A lone histidine stood among the hydrophobic and charged side chains of the site examined here, on a bacterial NYN domain-containing protein. The binder was a helical minibinder of 77 residues.

Target sequence: MSTTPNTAFIDGQNLHMATAKAEKPWDIDFVKFRRYLREKYHIETAYFFLGYTINDLEGLYTKIQEAGFVLIFREHNSFMLSNKKGNVDTDIVFHIMKRLHKQELDGKVVLVSNDGDYRQLVDFLIEEKKFLKILHPSKKYASSLYKKLGSEFYDFLDRPDIKSRLIKQKRKTS

Starting binder sequence: MNIFDRFLAATSGASPDDKKDAILLMAVDEAMENKMSKEEQEERIREYKKKLIELGMDEERAERLLRFLLRWAESKN

The two are predicted to dock like this:
Amino acid sequence: MSTTPNTAFIDGQNLHMATAKAEKPWDIDFVKFRRYLREKYHIETAYFFLGYTINDLEGLYTKIQEAGFVLIFREHNSFMLSNKKGNVDTDIVFHIMKRLHKQELDGKVVLVSNDGDYRQLVDFLIEEKKFLKILHPSKKYASSLYKKLGSEFYDFLDRPDIKSRLIKQKRKTS
Amino acid sequence: MNIFDRFLAATSGASPDDKKDAILLMAVDEAMENKMSKEEQEERIREYKKKLIELGMDEERAERLLRFLLRWAESKN
């Protein structure tokens, strides 16, 4: 009762492209990532937004879901919204607005993406006193649009002290 | 089928929360499909807001949500 839970909204394709598919690739341990979100940002629910399903990634989707993320796929959008307009960022915006009008966002929002397309949403959430932070998977590829918000509103997942808590680790002892 | 016909069909038998979802979706869909003048946007906001208020949404919240959603949808147009 003393801690208001926060909610995370993760742009899954952007995260994947900025980590596993980056020039210097690294693999997120999704169990560690879910724990980091819970411990650092008090995230009780983490929505992981995906585009259309890709058959070769079924094992990855299973790992993400088992790690404690709620998967959201574009195939399941309503006809009214998915009439070939918008994309994953539209899905995230609408989910947040639905939660707001239903009073299901008691705490604040954490976004995960490098993409500058969320700047309008971030400004709106700050005005509503519902924004905590945008987490950029890659400092190099993060949009410069967020720099003027102040450093309290963004951070980078590939910063060494954070990355070391998220990356898959190999056993080194024998 | 026009937007209000879709609203009537979509809200038949739905809860007040589901009806509010449907109205917000219709507002986004309309703004993404059409470029609207400032005057047209204000009229649509008044119309959608009236429906949301009838369903129990606070007037100030309805206005802020609608204005954001229409601005955001227009930026994707």

All structures and changes in binding were computed from predicted interfaces, and none was measured. Each mutant was made in the binder and compared with the parent sequence, meaning the best design up to that point. The starting binder could not be placed reliably on the target.

R6V/K76H decreased predicted affinity. The mutations removed positive charges from the binder's first and fourth helices, but neither design had a dependable pose, so contacts could not explain the loss.

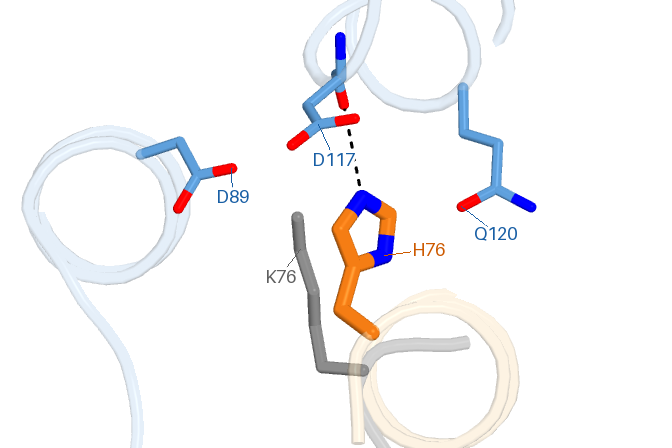
K76H is shown with target D89, D117 and Q120, with the old side chain gray, the new one orange and target residues blue. Only one of the repeated predictions is pictured each time, with dashes for its possible hydrogen bonds; the text goes by what most predictions agree on, which may be fewer bonds.

With S12A, predicted affinity increased, and the mutant became the parent sequence. A12 lay in a loop and made no consistent contact with the target, so any benefit from dropping the hydroxyl was probably indirect.

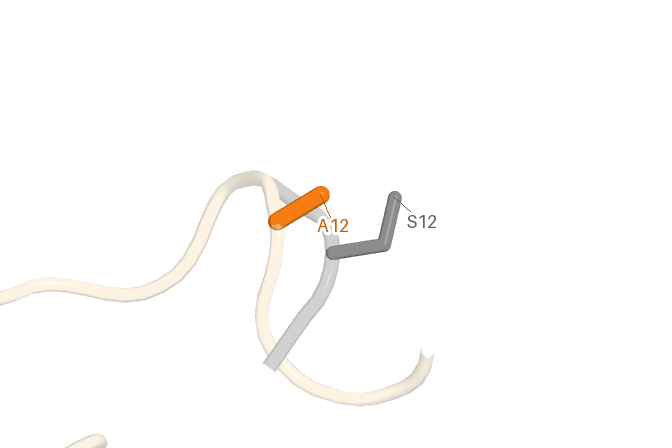
S12A is shown with no target residue near enough to draw.

K20R brought a decrease in predicted affinity. In the binder's second helix, K20 had rested against target H101, whereas the arginine mutant had no reliable pose. The charge was unchanged, so the broader guanidinium group may have fitted poorly there.

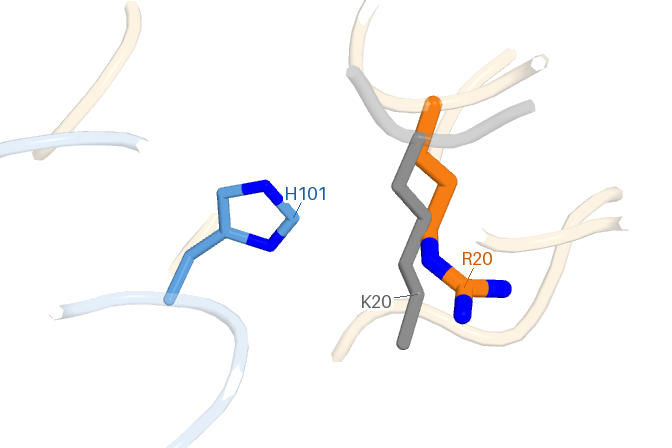
K20R is shown beside target H101.

Predicted affinity increased with D29E, which was carried forward. D29, in the second helix, had no persistent partner, but E29 reached L81 in a target loop. The extra methylene plausibly supplied that reach, and glutamate also suits a helix better than aspartate does.

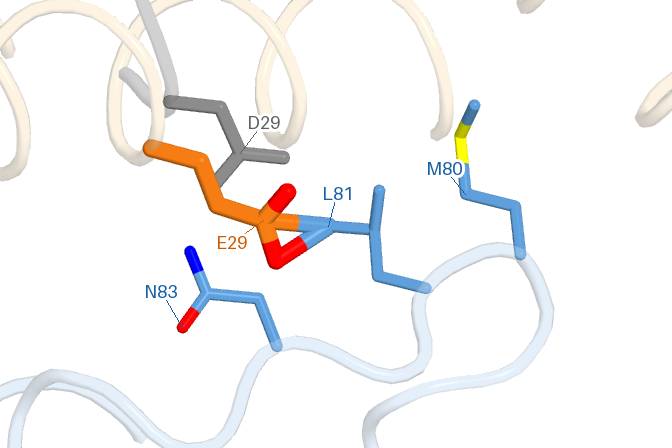
D29E is shown with target M80, L81 and N83.

The double mutant K20I/S75G decreased predicted affinity. Isoleucine kept the lysine's contact with target H101, while glycine gave up the serine's glancing contact with target Q120. Glycine may have loosened the fourth helix, though the pair did not separate the two effects.

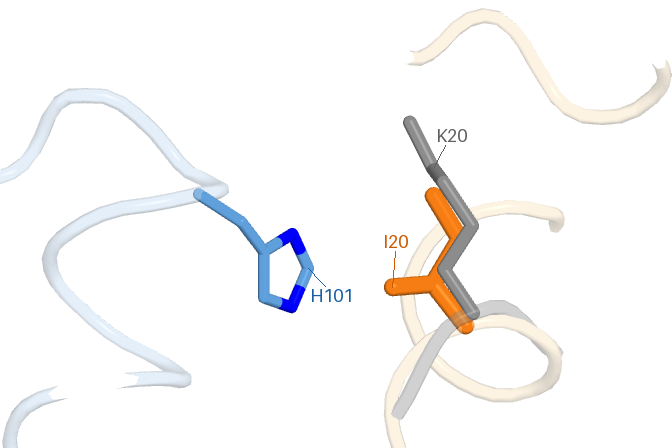
K20I is shown next to target H101.

L24M increased predicted affinity and joined the parent sequence. From the second helix, L24 had touched target F94 and H101. M24 kept those contacts and added target M97 and K98, suggesting that a longer, flexible side chain followed this face of the target helix better than a branched one.

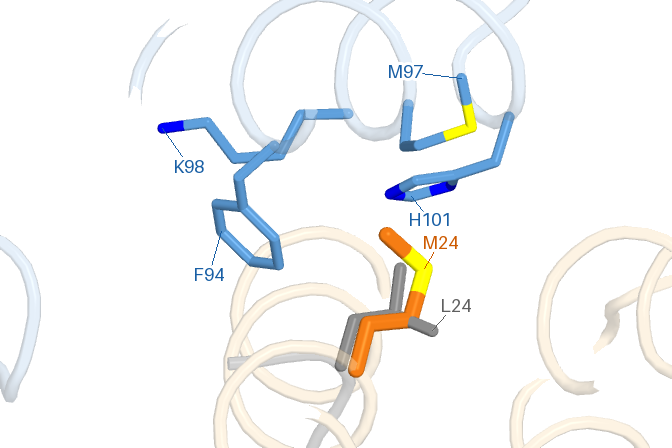
L24M is shown with target F94, M97, K98 and H101.

For F68L, the decrease in predicted affinity was large. F68 had projected from the fourth helix onto target V93, M97, Q120, L121 and F124, a mostly hydrophobic patch spanning two helices. With leucine the pose became uncertain. Hydrophobicity alone was apparently insufficient, and the patch seemed to need the ring's size and flat surface.

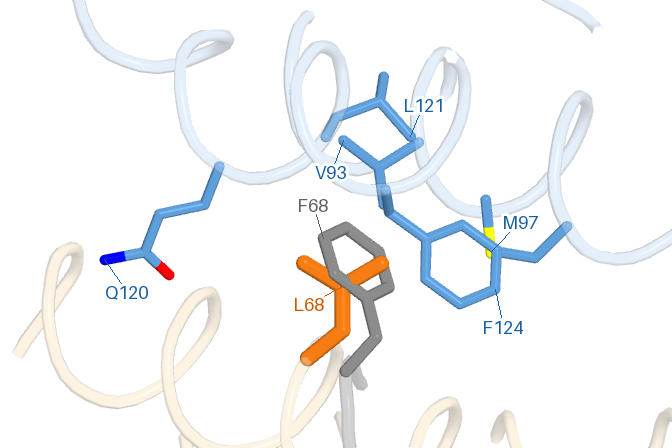
F68L is shown among target V93, M97, Q120, L121 and F124.

E29P/F68V decreased predicted affinity sharply and left no trustworthy pose. In the current parent sequence, E29 only grazed target K85, while F68 covered the hydrophobic patch. Valine was even smaller than the leucine tried at position 68, but proline could also have distorted the second helix, so either mutation might have been responsible.

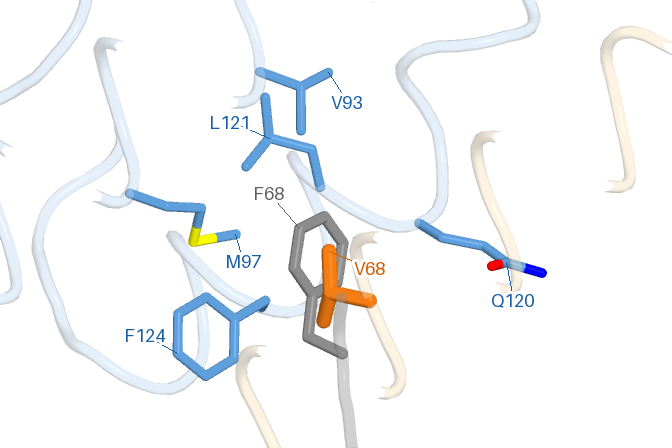
F68V is shown with target V93, M97, Q120, L121 and F124.

L65Y/W72F produced an increase in predicted affinity, and both fourth-helix mutations were kept. L65 had reached only target F124, whereas Y65 also met target M97, L100 and H101. F72 retained the tryptophan's packing against target D89, T90 and V93, but lost its contact with target D117 and its hydrogen bond to T90.

Elsewhere, binder D17 gained contact with target H101, binder M24 left target F94, and binder S75 lost a hydrogen bond to target Q120. The tyrosine's wider coverage may have outweighed these losses, although neither mutation was tested alone.

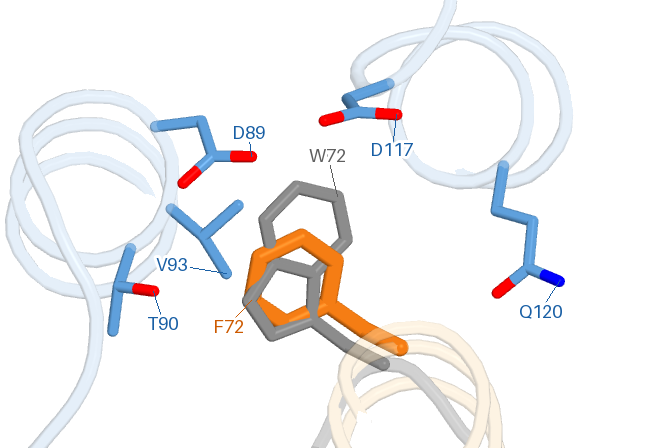
W72F is shown with target D89, T90, V93, D117 and Q120.

A22L left predicted affinity essentially unchanged and was not kept. Leucine extended from the second helix to target M80, where alanine had made no regular contact. Added hydrophobic contact with this loop was evidently not enough by itself.

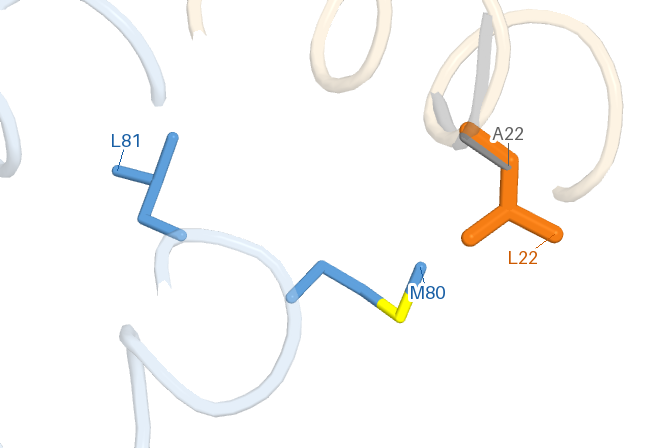
A22L is shown near target M80 and L81.

Predicted affinity rose with K20I/L25M, which became the parent sequence. I20 lay against target H101, as the lysine had. Further along the second helix, L25 had contacted target M80, L81 and F94, while M25 kept only F94. New contacts appeared from binder T11 to target F79 and from binder E29 to target M80, and binder R71 formed a hydrogen bond to target Q120.

The gain may therefore have come from a small resettling of the interface. K20I had now appeared in one pair that decreased predicted affinity and one that increased it, so its own contribution remained unknown.

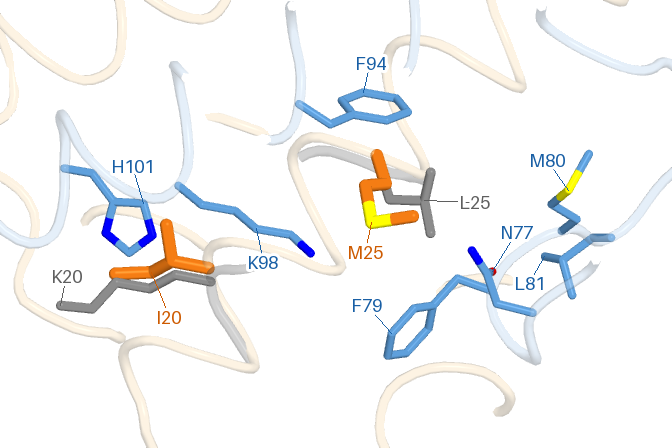
L25M and K20I are shown with target N77, F79, M80, L81, F94, K98 and H101.

R61K made little difference to predicted affinity, and the parent sequence stayed as it was. R61, in the fourth helix, had brushed target H101 and Q103, and lysine brushed only Q103. Binder E33 gained a contact with target K85. Position 61 appeared peripheral, accepting either basic residue.

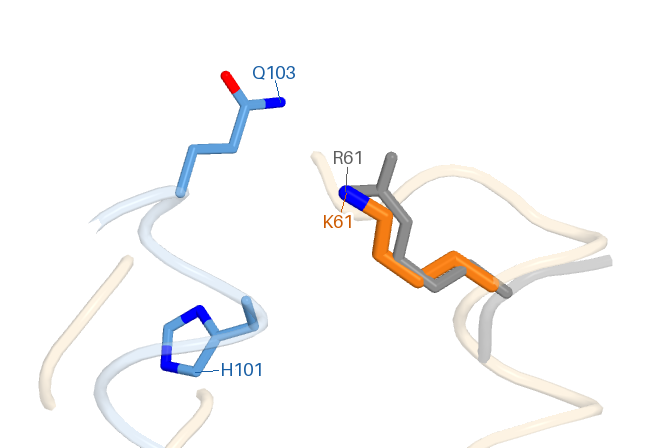
R61K is shown with target H101 and Q103.

F72V caused a large decrease in predicted affinity. Valine lost the ring's contacts with target D89, T90 and V93 and merely skimmed target Q120. The contacts from binder T11, E29 and R71 to target F79, M80 and Q120, respectively, also disappeared. A short side chain here seemed to unsettle the interface well beyond its own position.

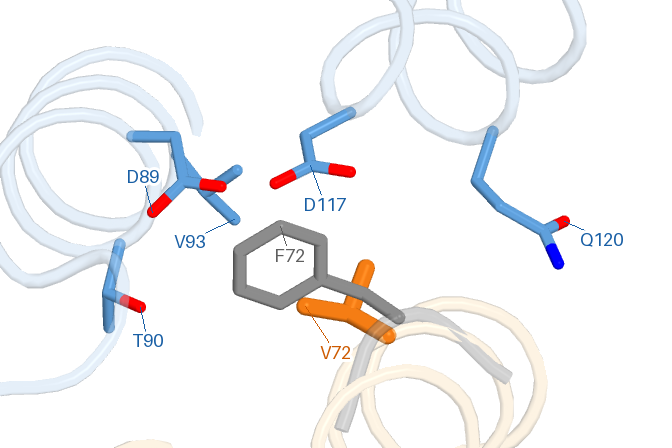
F72V is shown with target D89, T90, V93, D117 and Q120.

Predicted affinity fell steeply with F72K. Where phenylalanine had covered target D89, T90 and V93, lysine yielded no dependable pose, despite the nearby target aspartates. Since tryptophan and phenylalanine had both occupied this spot, a broad aromatic surface probably mattered more than length or complementary charge.

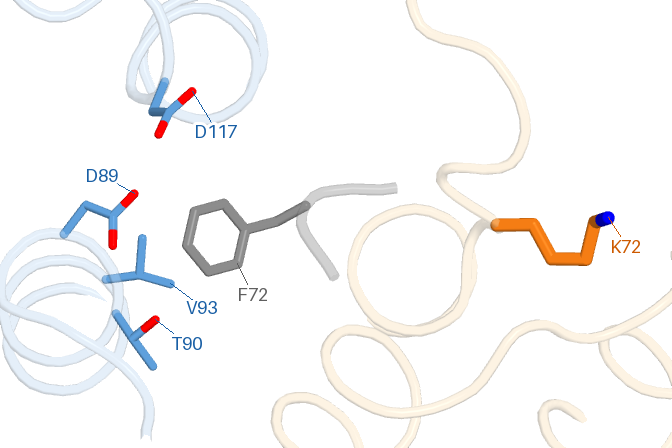
F72K, laid onto the earlier design's pose, is shown with target D89, T90, V93 and D117.

K76R had no appreciable effect on predicted affinity and was set aside. Near the end of the fourth helix, K76 had lain against target D89 and formed salt bridges with target D89 and D117. Arginine preserved these interactions, adding packing against D117 and a hydrogen bond to target N87. Either positive side chain appeared to satisfy the acidic pair.

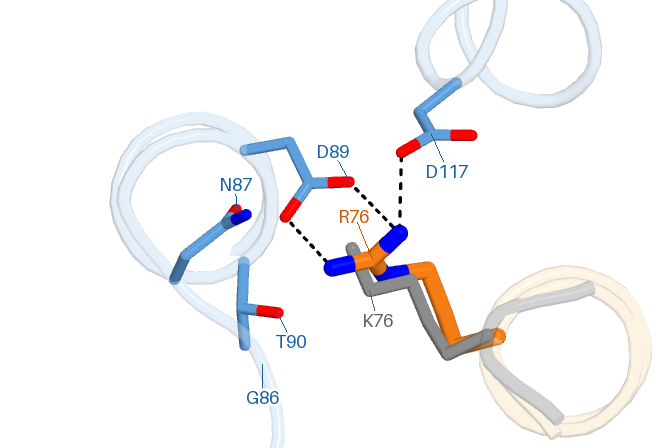
K76R is shown with target G86, N87, D89, T90 and D117.

R64I/L69I, both in the fourth helix, greatly decreased predicted affinity. I64 exchanged the arginine's salt bridge with target E128 for contact with target F124. I69 settled against target M97, whereas leucine had only lightly touched target V93 and M97. Binder R61 took over the bridge to E128, but binder D17 lost target H101 and K102, and binder V28 lost target F94. The two β-branched residues may have shifted the helices, though the loss could not be assigned to either one.

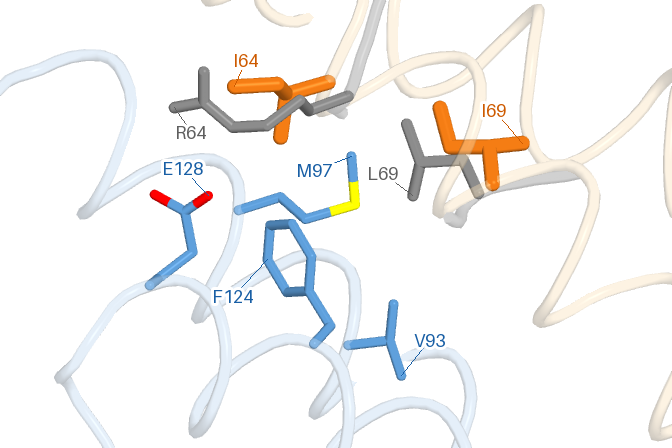
R64I and L69I are shown with target V93, M97, F124 and E128.

The best design overall was S12A/K20I/L24M/L25M/D29E/L65Y/W72F. Its predicted affinity was far higher than that of the starting binder, and its interface was modelled with confidence.

Final binder sequence: MNIFDRFLAATAGASPDDKIDAIMMMAVEEAMENKMSKEEQEERIREYKKKLIELGMDEERAERYLRFLLRFAESKN

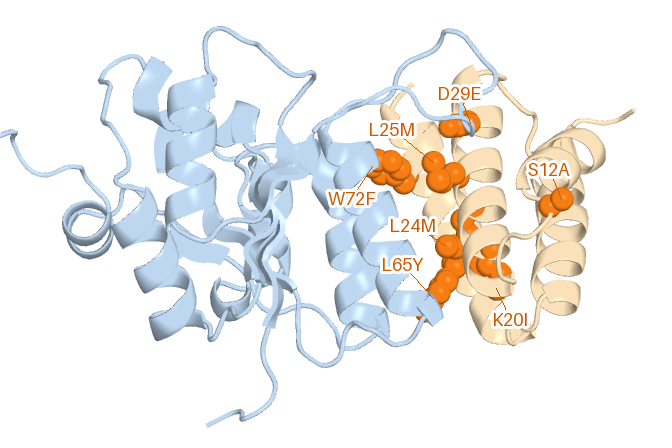
The final complex is shown with the target pale blue, the binder pale orange and the side chains that differ from the start as orange spheres.

The predictions favored an aromatic core on the binder's fourth helix. The clearest needs were F68, over target V93, M97, Q120, L121 and F124, and a ring at position 72, over target D89, T90 and V93. Y65 extended this core toward target L100 and H101, though its support came from a paired mutation. On the second helix, the predictions favored methionine at position 24, against target M97 and H101, and glutamate at position 29, by the target loop carrying M80. Hydrophobic binder residues I20, M25 and V28 completed the cover of target H101 and F94.

Polar partners bordered this core in the final model. Binder position 76 offered target D89 and D117 a positive charge, with lysine or arginine serving equally. Binder R64 paired with target E128, and binder R71 hydrogen-bonded to target Q120. Binder D18 and D21 formed salt bridges with target K102, and D21 also hydrogen-bonded to target H101. Most of these were never tested individually.

The predictions argued against smaller aliphatic residues at binder positions 68 and 72, lysine at 72 and arginine at 20. Less certainly, they disfavored proline or glycine within the contacting helices and isoleucines at 64 and 69 together. Extra contacts at the rim did little, and keeping the aromatic core intact mattered most.